# Editing a minibinder against a DUF5655 domain protein

The target is a DUF5655 domain-containing protein from Candidatus Marsarchaeota group 2.

Target sequence: MSSVFDRLSEDKKRVLSELRAQIMQLDSEIIEQVRPHRIVYSKNFLMMDFAEITLKGNAIQVTPISREANKTETVLVNDPESIQRAIDVVRAALKRLTD

Starting binder sequence: GVRELRRTLDVWAAAARRGVAILSEHIRNHPGDEAVHANARRYKRLALRDFRALERRIERAGSRELLRRVRQVRREVEAAF

A model of the two together, with the target as the first chain:
Amino acid sequence: MSSVFDRLSEDKKRVLSELRAQIMQLDSEIIEQVRPHRIVYSKNFLMMDFAEITLKGNAIQVTPISREANKTETVLVNDPESIQRAIDVVRAALKRLTD
Amino acid sequence: GVRELRRTLDVWAAAARRGVAILSEHIRNHPGDEAVHANARRYKRLALRDFRALERRIERAGSRELLRRVRQVRREVEAAF
């Protein structure tokens, strides 16, 4: 699927690839949807969305999808430390999804 | 109870039909994209696992109506993609 992410520099593509791989390892039931302007992560066949990856300019952003609406924590991802911060945020969003 | 199983089946059937429709549209728009196909196969595996479990619960509950319904939805998912 062609997307805005195809235009990233090779360095950013490597970071994105690692981020995507780590997100997919959080849970065996994660479904990844690469859309033209974002990547959406959902749990199981009910497709309960919990996180997304977007670009702001050339910056990779990870944002949890929250039912509580008023709080949005976007993590900018550009190196291994920021990948880990993004993974922590996504893991928390995934846990909030399950009761 | 049969009431709870009916509610679960109603919710799950609607969700599965919607998910199949969404992913079928993705495949139609990007037929040569392996990631789209792999994602659809993953979705299908997850849905079938859960529908088979629900079917066993419905069999134990003894509702012939719900059993026909869950089997129909499972077959629809099996036929997808």

Every structure and binding outcome described here comes from computational prediction rather than measurement.

## Design 1: positions 19 and 33

With the starting binder as the parent, we change G to E at position 19 and D to E at position 33, and the design ranks far lower. In the parent, G19 on the first helix just grazes target M47, and D33 in the loop rests against target M1. The edited binder cannot be placed reliably on the target. A charged side chain may not fit where the glycine sits, but either edit could be responsible. Neither is kept.

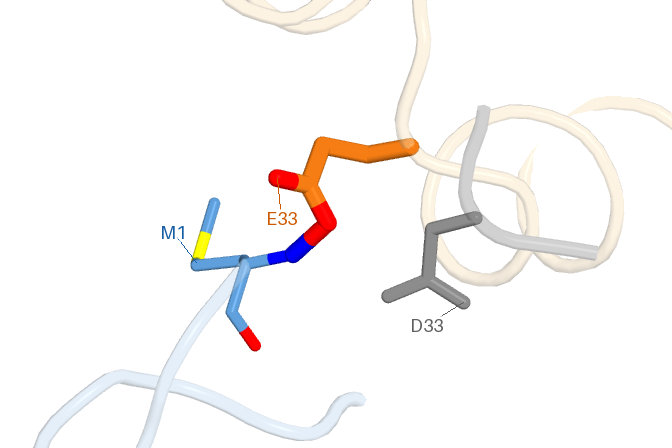
The D to E edit at position 33 with target M1, showing the old side chain in gray, the new one in orange and the target in blue. Dashes in these pictures mark polar contacts in a single prediction; the text goes by what most predictions agree on, which may be fewer bonds.

## Design 2: position 47

Changing A to W at position 47 is predicted to impair binding severely, so the parent stays. The alanine, on the second helix, lies against target F45, a ring also contacted by binder W12, A16, Y43, D50 and F51. With tryptophan, no dependable binding arrangement emerges. The indole probably takes up room that the target's ring needs.

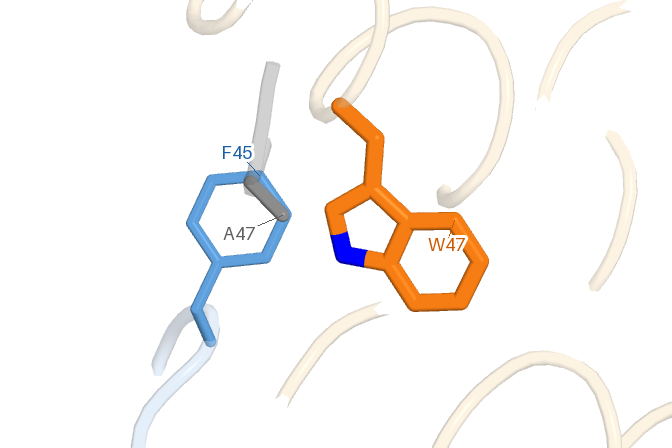
The A to W edit at position 47, with target F45.

## Design 3: positions 11 and 35

With V to I at position 11 and A to M at position 35, the modelled interaction gets stronger. Position 11 has no consistent contact with the target before or after. Nor does A35, but M35 reaches from the second helix to target R20, and binder R42 gains a hydrogen bond to the backbone of target D27. Methionine can lie along the hydrocarbon stretch of an arginine, which makes it the likelier contributor, though neither edit is tested alone. Both go into the new parent.

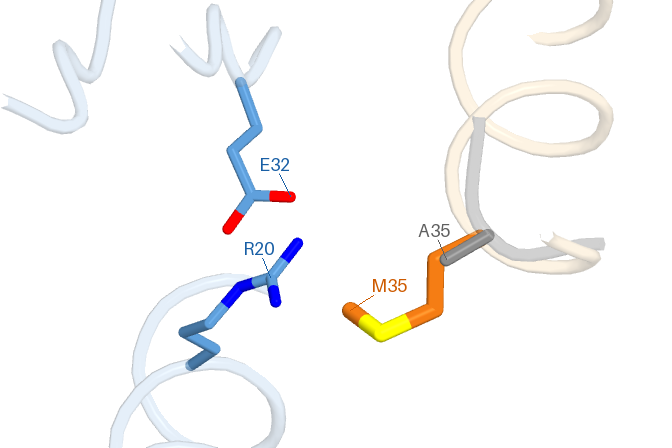
The A to M edit at position 35 with target R20 and E32, the old binder superimposed on the new pose.

## Design 4: position 39

The design with N to Q at position 39 is predicted to bind worse and is set aside. Binder N39 both nestles against target E32 and hydrogen-bonds to its backbone. Glutamine keeps the bond but loses the packing, and a bond gained between binder R42 and the backbone of target I30 does not compensate. The extra methylene may make the side chain too long to sit snugly against this strand.

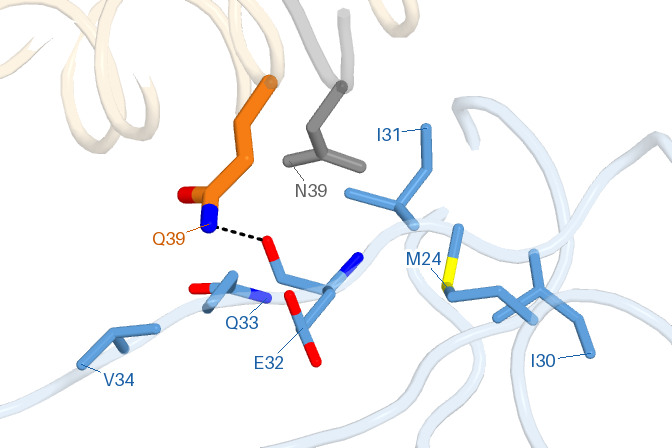
The N to Q edit at position 39, with target M24 and I30 through V34.

## Design 5: position 46

Changing L to Y at position 46 is predicted to diminish binding sharply, and leucine stays. It touches target E29, I31 and N44, whereas tyrosine contacts E29 and S28, hydrogen-bonding to the latter. Packing is also lost between binder L23 and target M47, binder M35 and target R20, and binder R42 and target I31. Such scattered losses suggest that the larger ring shifts how the helices sit.

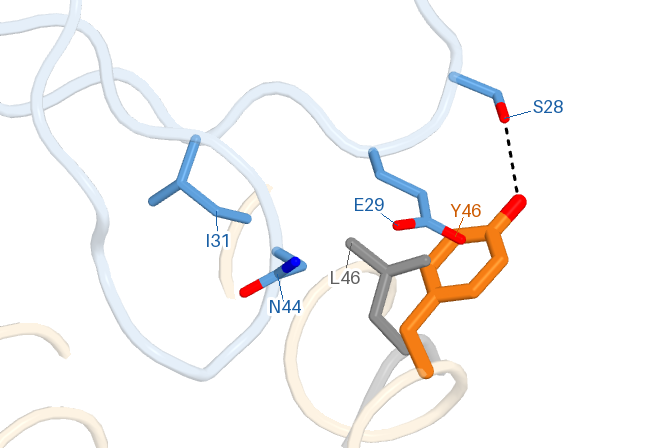
The L to Y edit at position 46, among target S28, E29, I31 and N44.

## Design 6: position 51

With F to H at position 51, the modelled interaction gets much weaker, and the edit is dropped. The phenylalanine meets target F45, while histidine finds no lasting partner. Binder A16 also loses F45, although A15 picks it up. A smaller, more polar ring is probably a poor substitute in this hydrophobic cluster.

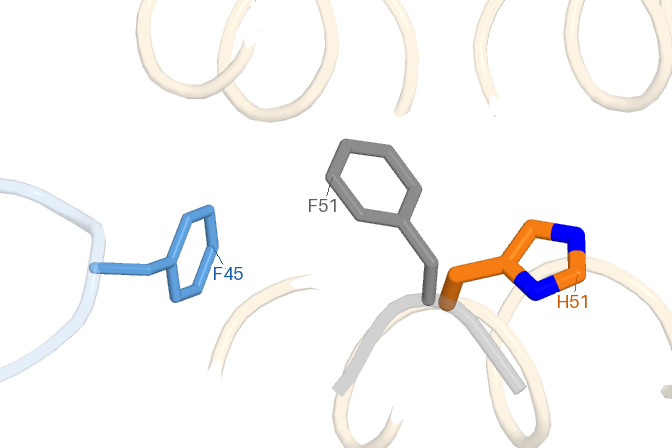
The F to H edit at position 51, with target F45.

## Design 7: position 43

The design carrying Y to L at position 43 ranks far lower than the parent, which is retained. Tyrosine lies against target I31, F45 and M47 and hydrogen-bonds to the F45 backbone. Leucine still touches I31 and F45, but gives up the bond and M47, which also loses contact with binder L23. The site appears to need the ring's reach, the hydroxyl, or both.

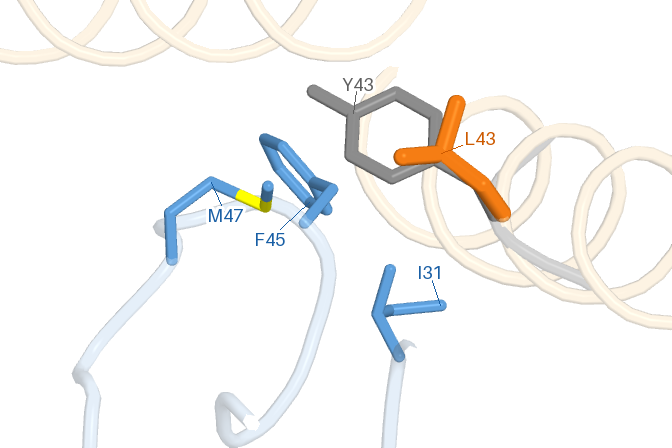
The Y to L edit at position 43, with target I31, F45 and M47.

## Design 8: position 26

Changing H to N at position 26 is predicted to improve binding, and this design becomes the parent. From the first helix, both side chains hydrogen-bond to the backbone of target V34, but the packing moves from target Q33 to V34. Binder I22 now meets Q33, binder H30 meets V34, and binder D33 forms a salt bridge with target R20, while binder L46 lets go of target I31. The compact amide may allow this end of the binder to settle closer.

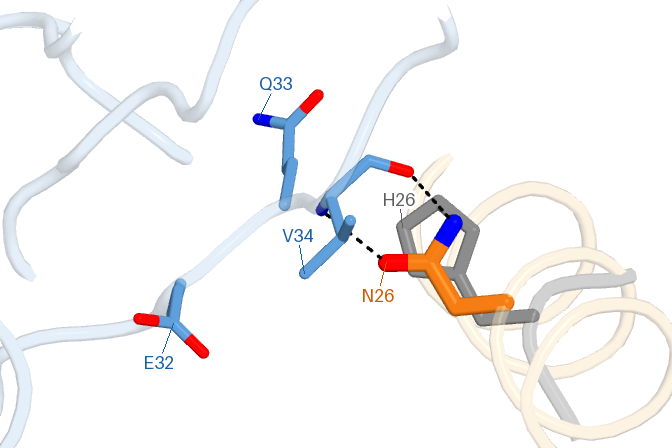
The H to N edit at position 26, with target E32, Q33 and V34.

## Design 9: positions 39 and 47

Combining N to D at position 39 with A to L at position 47 gives a design predicted to bind much worse. Binder D39 loses the asparagine's backbone bond and its packing with target I31 and E32. It touches target M24 instead and puts a negative charge near E32. Binder L47 loses the alanine's contact with target F45. Repulsion and crowding are both plausible, and we cannot separate them here. Both edits are discarded.

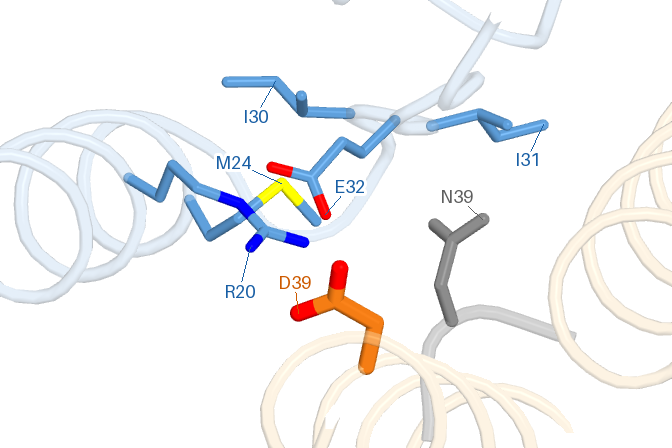
The N to D edit at position 39, with target R20, M24, I30, I31 and E32.

## Design 10: positions 47 and 50

After A to G at position 47 and D to I at position 50, predicted binding is about the same, so the parent stands. Glycine only brushes target F45, while isoleucine leans on the ring as the aspartate does. Each edit may be harmless, or a small loss at one position may cancel a gain at the other.

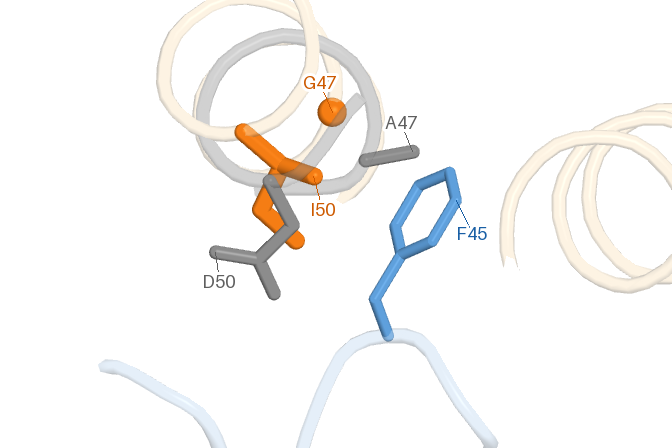
The A to G edit at position 47 and D to I at position 50, with target F45.

## Design 11: position 23

Changing L to S at position 23 makes the modelled interaction far weaker, and we keep leucine. It reaches from the first helix to target I31 and M47, whereas serine makes only a glancing contact with target Q33. Binder I22 loses Q33, and binder N26 loses both its bond and its packing with target V34. A small polar side chain probably leaves the hydrophobic patch poorly covered and loosens the neighbouring stretch of helix.

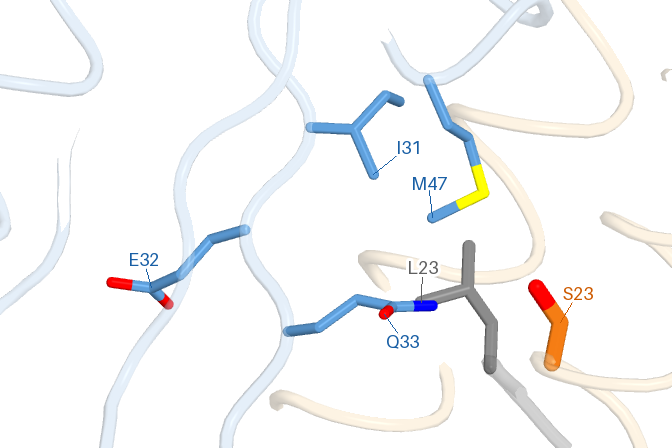
The L to S edit at position 23, with target I31, E32, Q33 and M47.

## Design 12: positions 39 and 42

Together, N to D at position 39 and R to I at position 42 are predicted to impair binding greatly, and neither is carried forward. In the parent, R42 hydrogen-bonds to the target backbone at M24, D27, S28 and I30, which an isoleucine side chain cannot do. The edited binder docks differently: its I42 touches target M1, and its D39 forms salt bridges with target R35 and R38. Losing the arginine anchor could explain the move, but so could an acid avoiding target E32.

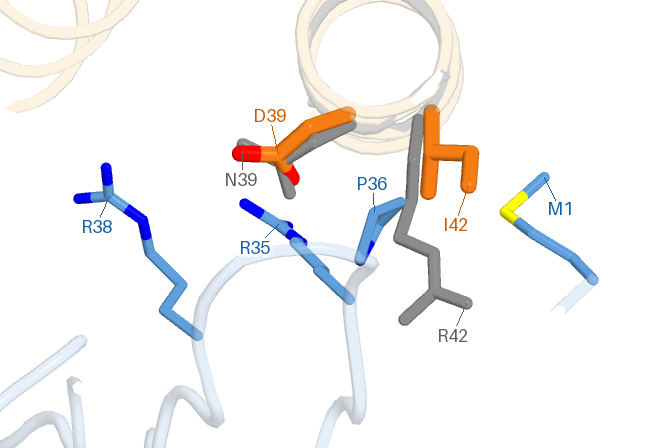
The N to D edit at position 39 and R to I at position 42 with target M1, R35, P36 and R38, the old binder superimposed on the new pose.

## Design 13: position 39

Changing N to T at position 39 is predicted to boost binding, giving a new parent. Threonine keeps the packing with target I31 and E32 without the backbone hydrogen bond, and binder M35 gains contact with target M24. Glutamine, in design 4, keeps the bond, loses the packing and ranks lower. The comparison suggests that a compact, neutral fit matters more here than that bond.

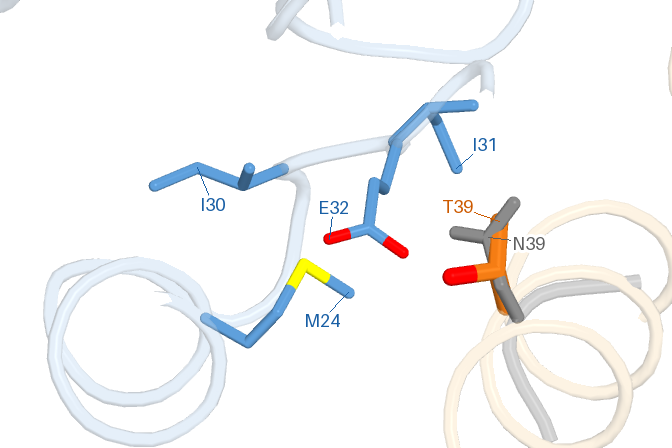
The N to T edit at position 39, with target M24, I30, I31 and E32.

## Design 14: position 47

With A to E at position 47, the design ranks far lower, and alanine remains. The parent's A47 sits against target F45, but the glutamate version yields no trustworthy complex to inspect. Burying a charge there would be costly, and the tryptophan and leucine designs suggest that size is a problem too.

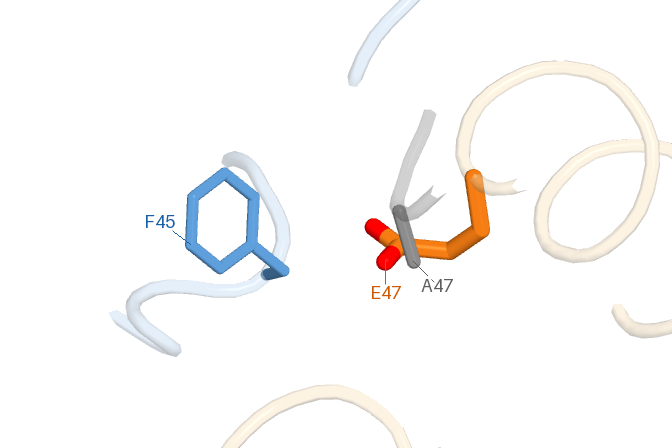
The A to E edit at position 47, with target F45.

## Design 15: positions 22 and 49

Changing I to V at position 22 and R to F at position 49 leaves the modelled interaction essentially unchanged, and the parent is kept. Valine preserves the isoleucine's contact with target Q33. Phenylalanine loses the arginine's salt bridge to target E29 and gains no stable contact, so that bridge seems to contribute little.

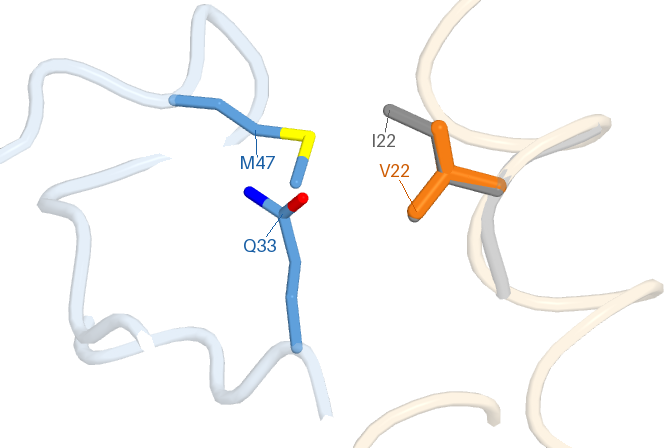
The I to V edit at position 22, with target Q33 and M47.

## Design 16: positions 45 and 50

The design with R to A at position 45 and D to S at position 50 ranks about level with the parent and does not replace it. Binder R45 only skims target S28, so alanine has little to lose. Serine at 50 touches target F45, as aspartate and isoleucine do, which suggests a tolerant position.

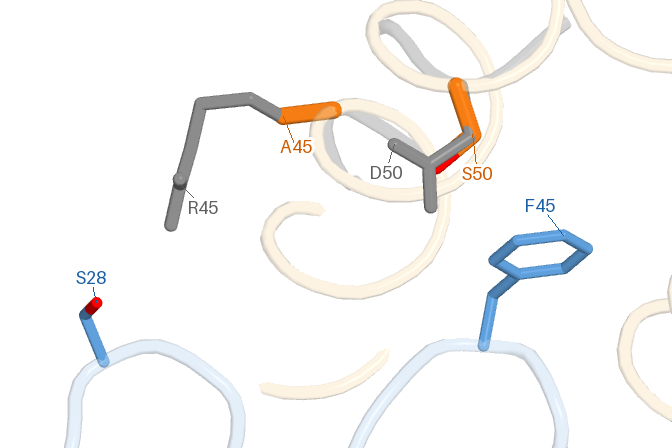
The R to A edit at position 45 and D to S at position 50, with target S28 and F45.

## What the target wants from a binder

The best overall is design 13, which ranks far higher than the start and has a confidently predicted interface. It carries V to I at position 11, H to N at position 26, A to M at position 35 and N to T at position 39.

Final binder sequence: GVRELRRTLDIWAAAARRGVAILSENIRNHPGDEMVHATARRYKRLALRDFRALERRIERAGSRELLRRVRQVRREVEAAF

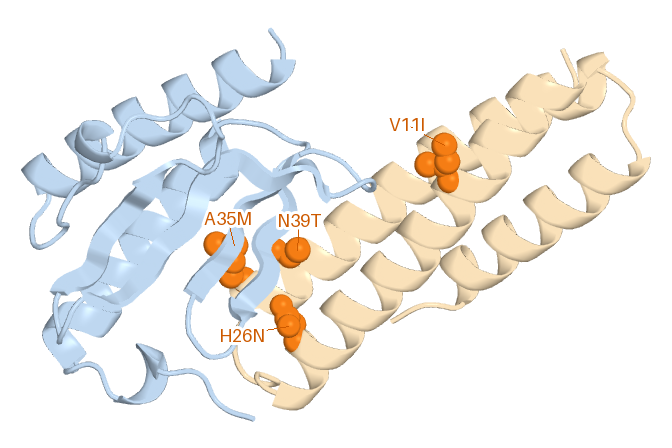
The final complex, with the target in pale blue, the binder in pale orange and side chains that differ from the start as orange spheres.

The predictions favor a close-fitting pocket around target F45, with a very small residue at binder position 47, phenylalanine at 51 and tyrosine at 43. Binder W12 and A16 also line it, though neither is varied. Nearby, they favor leucine at binder position 23 to cover target I31 and M47, and leucine over tyrosine at 46.

Along the target strand from I30 to V34, they prefer compact, neutral binder side chains: asparagine at 26 and threonine at 39. Binder R42 appears to anchor the target backbone, and binder M35 adds packing on the target helix at R20, A21 and M24, although neither is tested alone. Binder positions 22, 45, 49 and 50 look more forgiving.

The predictions argue against bulk or charge at binder position 47, a small polar residue at 23, histidine at 51, leucine at 43 and a longer side chain at 39. An acid at 19 or 39 is also suspect, but that evidence comes only from paired edits.